# Nanobody substitutions against a Planctomycetaceae protein

The target is a carboxypeptidase regulatory-like domain-containing protein from Planctomycetaceae.

Target sequence: MSIRREILLWSTVLLLPLAVGCGGTSDQPELGEVTGVVTLDGEPLADARVVFSPVEGGQSSEATTDAQGKYALVYRGEQMGAKIGEHKVFVSTFEEAVLDDFGKPTGGREELVPEQYNRSSTLTVEVKPGDNEIPLDLNS

Starting nanobody binder, numbered sequentially along the chain: EVQLQASGGGLVQAGGSLRLSCAASRSNIAFYRFGWYRQAPGKQRELVASITSFGRTYYPDSVKGRFAISRDNAENTVYLQMNSLKPEDTAVYYCNTGAYWSPEFWGQGTQVTVSS

Nothing here has been assayed; all structures and effects on binding are a model's predictions.

1. F54A and R56F, both in the binder's CDR2, make predicted binding far weaker than in the starting design, which remains the reference. In that design, binder Phe54 lies against target Arg49, Glu95 and Arg109, while binder Arg56 forms a salt bridge with Glu95, hydrogen-bonds to the Glu96 backbone and touches Val98. The model cannot place the variant reliably. Losing an aromatic surface and a charge pair together is a plausible cause, though their shares cannot be separated.

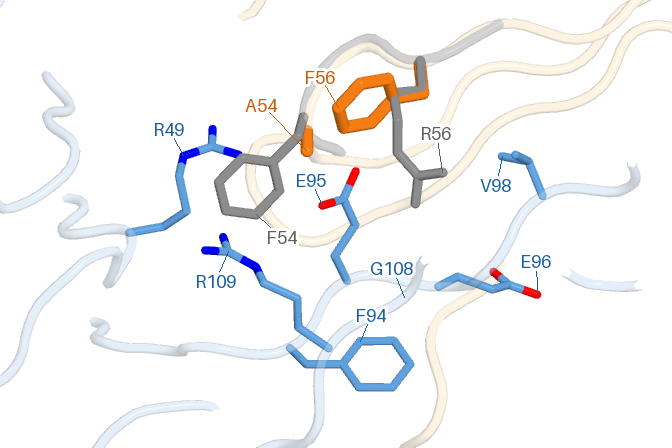
F54A and R56F are overlaid near target Arg49, Glu95 and Arg109, with old side chains gray, new ones orange and target residues blue. Each close-up shows one of several predicted models, with close polar atoms joined by dashes; the text goes by what most predictions agree on, which may be fewer bonds.

2. S27D, in CDR1, is predicted to improve binding, and this design becomes the reference. Binder Ser27 has no consistent partner, and Asp27 only grazes target Ser53, Gly58 and Ser60. Elsewhere, binder Arg33 loses its salt bridge to target Glu96. These contacts do not explain the gain.

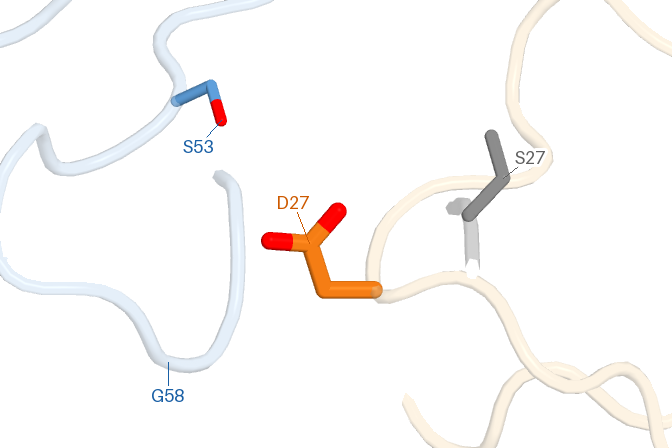
S27D is overlaid beside target Ser53 and Gly58.

3. With S53R in CDR2, the modelled interaction gets much weaker. Binder Ser53 makes backbone hydrogen bonds with target Arg49 and Glu96, whereas the arginine design has no dependable bound arrangement. Where the main chain sits this close to the target, a long side chain may not fit, and its positive charge may also be unwelcome beside Arg49.

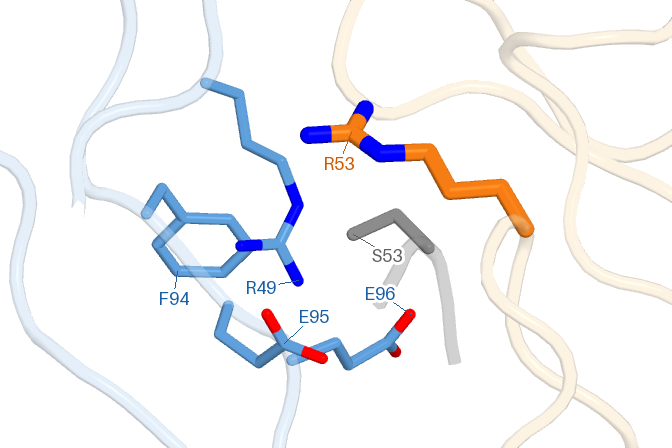
S53R is shown with target Arg49, Phe94, Glu95 and Glu96.

4. The CDR1 substitution N28F outperforms the reference in silico and is carried forward with S27D. Binder Asn28 rests against target Val51 and Ser60; Phe28 keeps Val51 and reaches target Ser53 and Phe90. Nearby, binder Phe31 gains contact with target Val91. The likely benefit is that a nonpolar ring covers the valine and phenylalanine on these strands better than a small polar amide does.

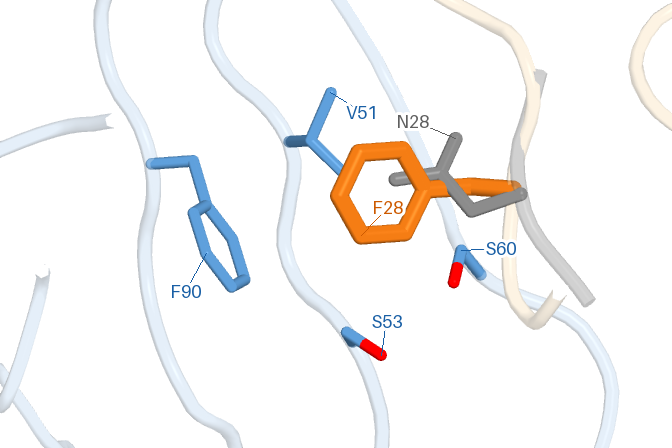
N28F is shown against target Val51, Ser53, Ser60 and Phe90.

5. F31D, also in CDR1, leaves the design far less likely to bind, by the model. Binder Phe31 spans target Arg49, Val51, Phe90, Val91 and Ser92, and with aspartate there, no convincing complex emerges. A carboxylate could in principle pair with Arg49, but it probably cannot repay the cost of shedding water against the largely nonpolar remainder of this patch.

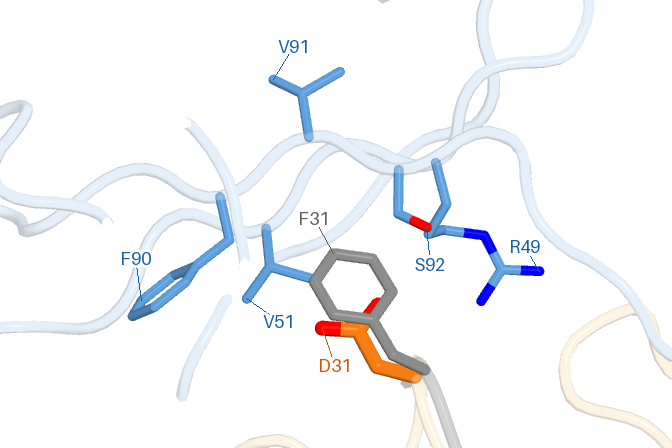
F31D is overlaid on target Arg49, Val51, Phe90, Val91 and Ser92.

6. R33Y in CDR1 and Y100F in CDR3 together leave predicted binding about the same, and the reference stands. Binder Tyr33 lies against target Glu96 as Arg33 does, and binder Phe100 keeps the tyrosine's contacts with target Phe94 and Glu111. Unless the two effects cancel, neither the charge at position 33 nor the hydroxyl at position 100 appears to contribute much.

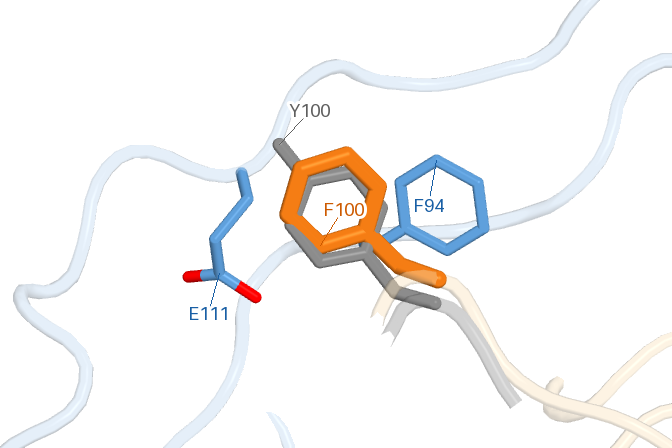
Y100F is shown beside target Phe94 and Glu111.

7. R33K alone performs on a par with the reference in silico and is not adopted. The binder's lysine, like its arginine, offers a long, positively charged side chain that leans on target Glu96. Together with the tyrosine result, this suggests that the contact does not require arginine's guanidinium group.

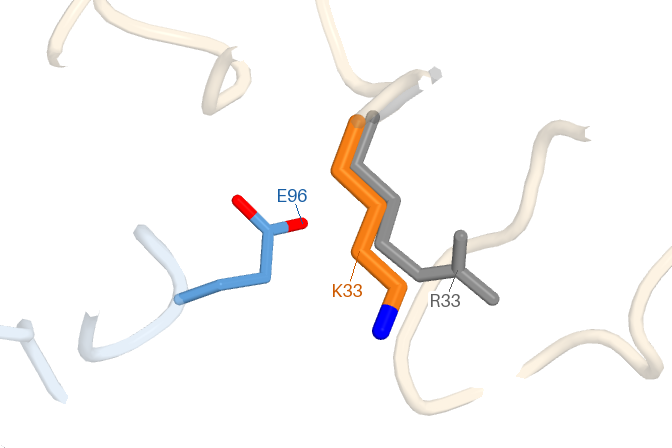
R33K is shown next to target Glu96.

8. Combining F31G in CDR1 with R56I in CDR2 is predicted to impair binding severely. In the reference, binder Phe31 covers the target strands around Val51 and Phe90, and binder Arg56 lies along target Glu95 in a salt bridge. Glycine has no side chain to cover that surface, and isoleucine cannot pair with a carboxylate. The model finds no trustworthy placement, and either loss could be responsible.

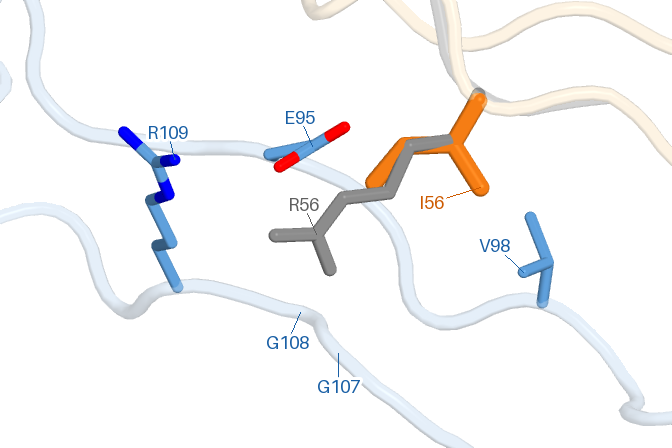
R56I is overlaid near target Glu95, Val98 and Arg109.

9. A design with A30H in CDR1 and W101D in CDR3 underperforms in silico by a wide margin. Binder His30 keeps alanine's backbone hydrogen bond to target Arg49 and adds contact with Val51. Binder Trp101 lies against target Asn118 and Arg119; the aspartate replacing it keeps only Arg119, forming a salt bridge. Meanwhile, binder Phe31, Asn73 and Ala74 lose their packing against target Val91, Glu62 and Arg76, respectively. The new contacts apparently fail to offset this wider loosening, which cannot be assigned to either substitution alone.

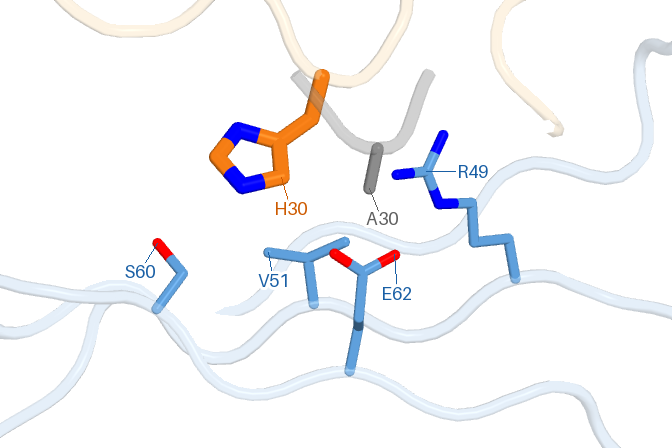
A30H is shown with target Arg49, Val51, Ser60 and Glu62.

10. Predicted binding is much weaker with F28I in CDR1 and F54N in CDR2. Binder Ile28 touches target Phe90 but misses target Val51 and Ser53, which the ring reaches. Binder Asn54 hydrogen-bonds to target Glu95 but lacks phenylalanine's contact with Arg109. Binder Thr52 also loses its hold on Glu95, and binder Phe31 parts from target Val91. Both replacements are smaller than the rings they displace, so reduced surface coverage is a reasonable explanation for the pair.

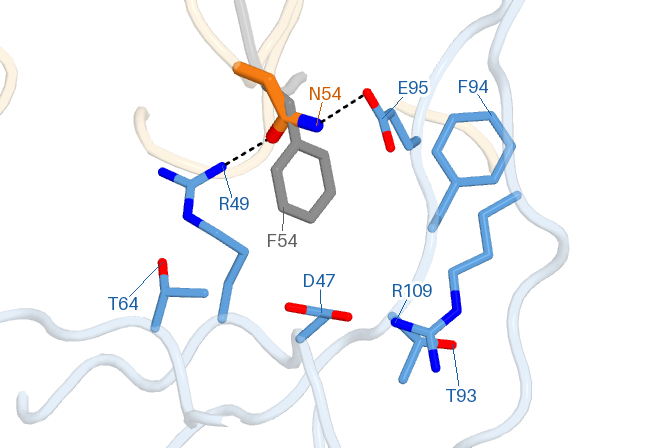
F54N is shown among target Asp47, Arg49, Thr64, Glu95 and Arg109.

11. S53G in CDR2 makes the modelled interaction far weaker. Binder Gly53 retains serine's backbone hydrogen bond to target Arg49, and binder Arg33 regains its salt bridge to target Glu96. However, binder Phe28, Thr52 and Arg56 no longer pack against target Ser53, Glu96 and Glu95, respectively. Glycine allows more backbone freedom, so the serine may help hold the loop in a shape that seats other residues.

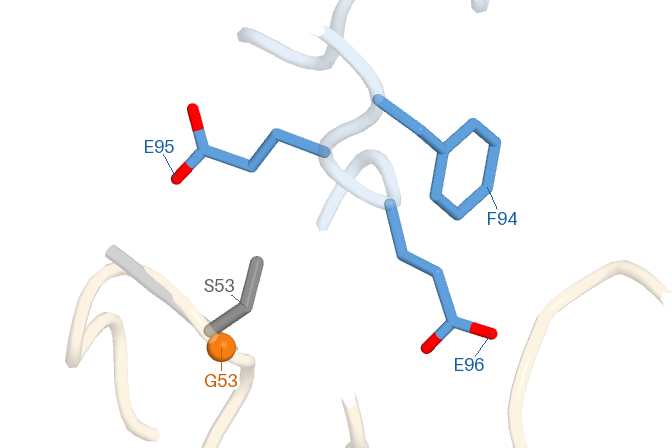
S53G is shown beside target Phe94, Glu95 and Glu96.

12. By the model, W101F in CDR3 makes the design much less likely to bind. Binder Phe101 still meets target Arg119 but lacks tryptophan's reach to Asn118. Binder Thr52 and Arg56 again lose packing against target Glu96 and Glu95, and the salt bridge from binder Arg33 to Glu96 again returns without rescuing the design. The larger indole ring may help seat this version of the binder.

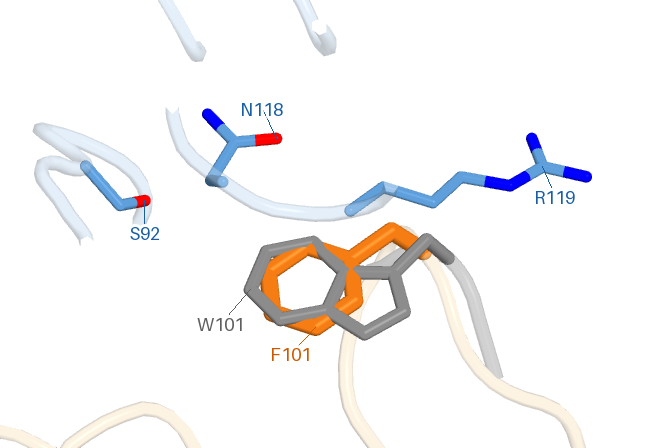
W101F is shown with target Ser92, Asn118 and Arg119.

13. S53W in CDR2 is predicted to impair binding greatly. Binder Ser53 sits close enough for a backbone hydrogen bond to target Arg49, and with tryptophan the model settles on no reliable complex. Since tryptophan is uncharged, crowding is a simpler explanation than repulsion for both this and the arginine result. The glycine result indicates that smallness alone is not sufficient either.

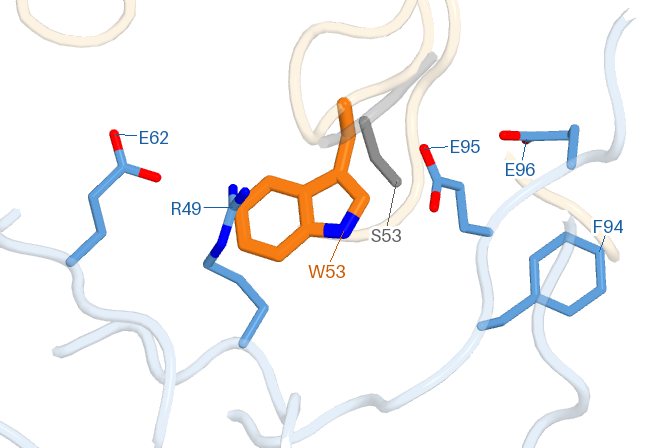
S53W is overlaid near target Arg49, Glu62, Phe94, Glu95 and Glu96.

14. With G98R and Y100F, both in CDR3, predicted binding is stronger, and the pair joins S27D and N28F in the reference. Binder Arg98, like the glycine before it, only brushes target Glu96, while binder Phe100 meets target Phe94 and Glu111 just as tyrosine does. The contacts therefore offer no clear explanation. A positive charge near the target's acidic loop might help, but G98R is not tested alone and cannot take the credit.

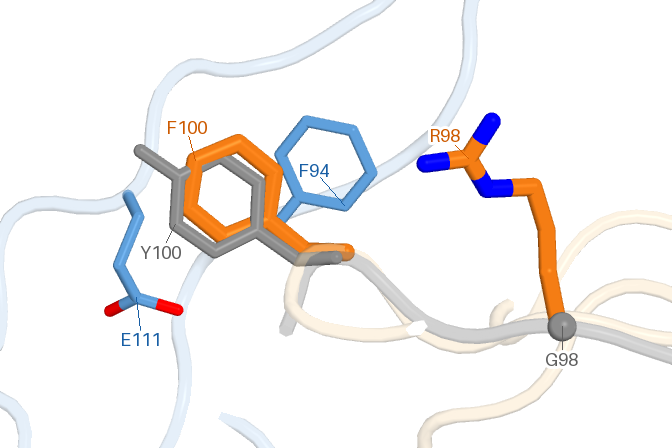
G98R and Y100F are shown with target Phe94 and Glu111.

15. The CDR1 substitution F31K heavily underperforms the new reference in silico. It removes the binder ring that contacts target Arg49, Val51, Phe90, Val91 and Ser92, and the variant's position on the target becomes uncertain. Lysine may be repelled by Arg49, but aspartate fares similarly, so the likelier common cause is replacing a broad hydrophobic face with a charged group.

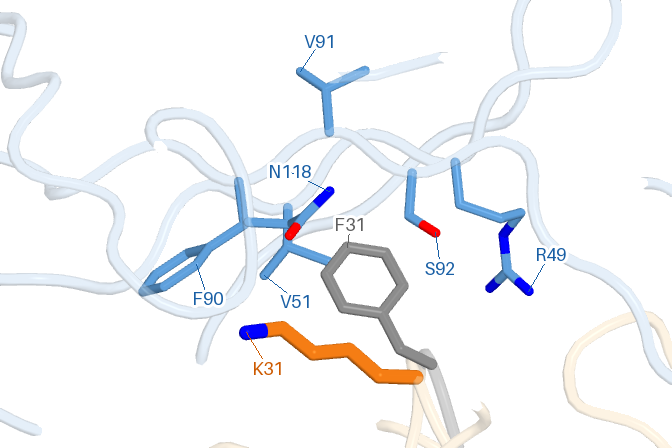
F31K is overlaid near target Arg49, Val51, Phe90, Val91 and Ser92.

16. T52S in CDR2 with W101F in CDR3 leaves the modelled interaction essentially unchanged, so neither is kept. Binder Ser52 preserves threonine's hydrogen bond to target Glu95 but loses contact with Glu96. Binder Phe101 lies against target Phe94, whereas tryptophan meets Asn118 and Arg119. Binder Arg98 gains a salt bridge to target Glu96, and binder Tyr58 reaches target Asp100. Against that, binder Arg56 approaches the like-charged target Arg109, binder Ser53 loses a hydrogen bond to the target's Phe94 backbone, and binder Phe100 leaves target Glu111. The contrast with design 12 suggests that the cost of W101F depends on context, though both the reference and position 52 differ here.

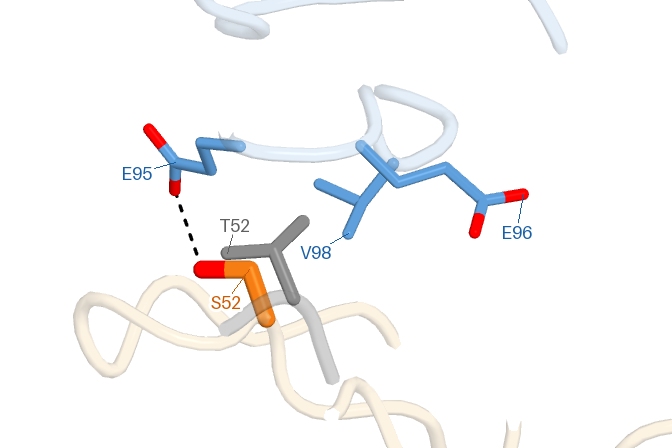
T52S is shown beside target Glu95, Glu96 and Val98.

17. T52N and F54W, both in CDR2, are together predicted to improve binding and enter the reference. Binder Asn52 keeps threonine's hydrogen bond to target Glu95, adds one to the Glu96 backbone and shifts its packing to Val98. Binder Trp54 retains phenylalanine's contacts with target Asp47, Arg49 and Glu95, extends to Thr64 and Arg109, and hydrogen-bonds to the Phe94 backbone. Binder Ser53 loses its own bond to that backbone, and binder Arg56 comes close to the positive charge of target Arg109. The amide and the larger ring plausibly outweigh these costs through added hydrogen bonding and coverage, although neither substitution is isolated.

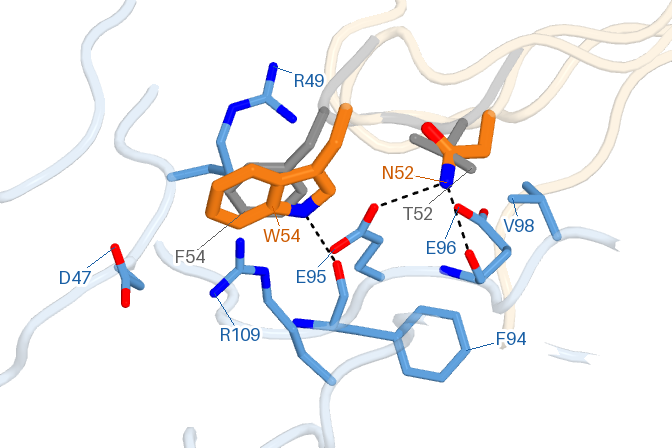
T52N and F54W are shown with target Asp47, Arg49, Phe94, Glu95, Glu96, Val98 and Arg109.

Design 17 is the best overall, carrying S27D, N28F, T52N, F54W, G98R and Y100F. Its predicted binding is far stronger than that of the starting design, and its interface is modelled with confidence.

Final sequence: EVQLQASGGGLVQAGGSLRLSCAASRDFIAFYRFGWYRQAPGKQRELVASINSWGRTYYPDSVKGRFAISRDNAENTVYLQMNSLKPEDTAVYYCNTRAFWSPEFWGQGTQVTVSS

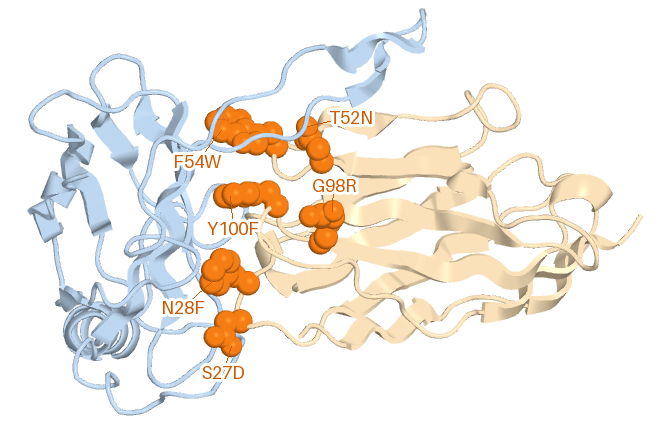
The whole final complex is shown with the target pale blue, the binder pale orange and the side chains that differ from the start as orange spheres.

The predictions favor aromatic cover from CDR1 over the target strands around Val51 and Phe90, supplied by phenylalanines at binder positions 28 and 31. Aspartate is favored over serine at position 27, whose backbone hydrogen-bonds to target Ser60 in the final model. Around target Arg49 and the loop from Phe94 to Glu96, they favor a CDR2 that combines packing with hydrogen bonds: Asn52 together with Trp54, and serine between them. Binder Arg56 supplies a salt bridge to target Glu95, although its individual worth is untested.

In the binder's CDR3, the predictions favor Arg98 together with Phe100, whose ring meets target Phe94 and Glu111. Tryptophan is the safer choice at position 101, against target Arg119, since phenylalanine is tolerated in only one of two settings. Position 33 appears permissive among the large side chains tried. Binder Tyr58 and framework residues Asn73, Ala74 and Glu75 also touch the target but are never varied.

The changes to avoid, by the model, are a charge of either sign at binder position 31, a bulky residue or glycine at 53, and combinations that strip the rings from 28, 31 or 54. An added salt bridge or hydrogen bond is no assurance of stronger predicted binding when the surrounding packing is lost.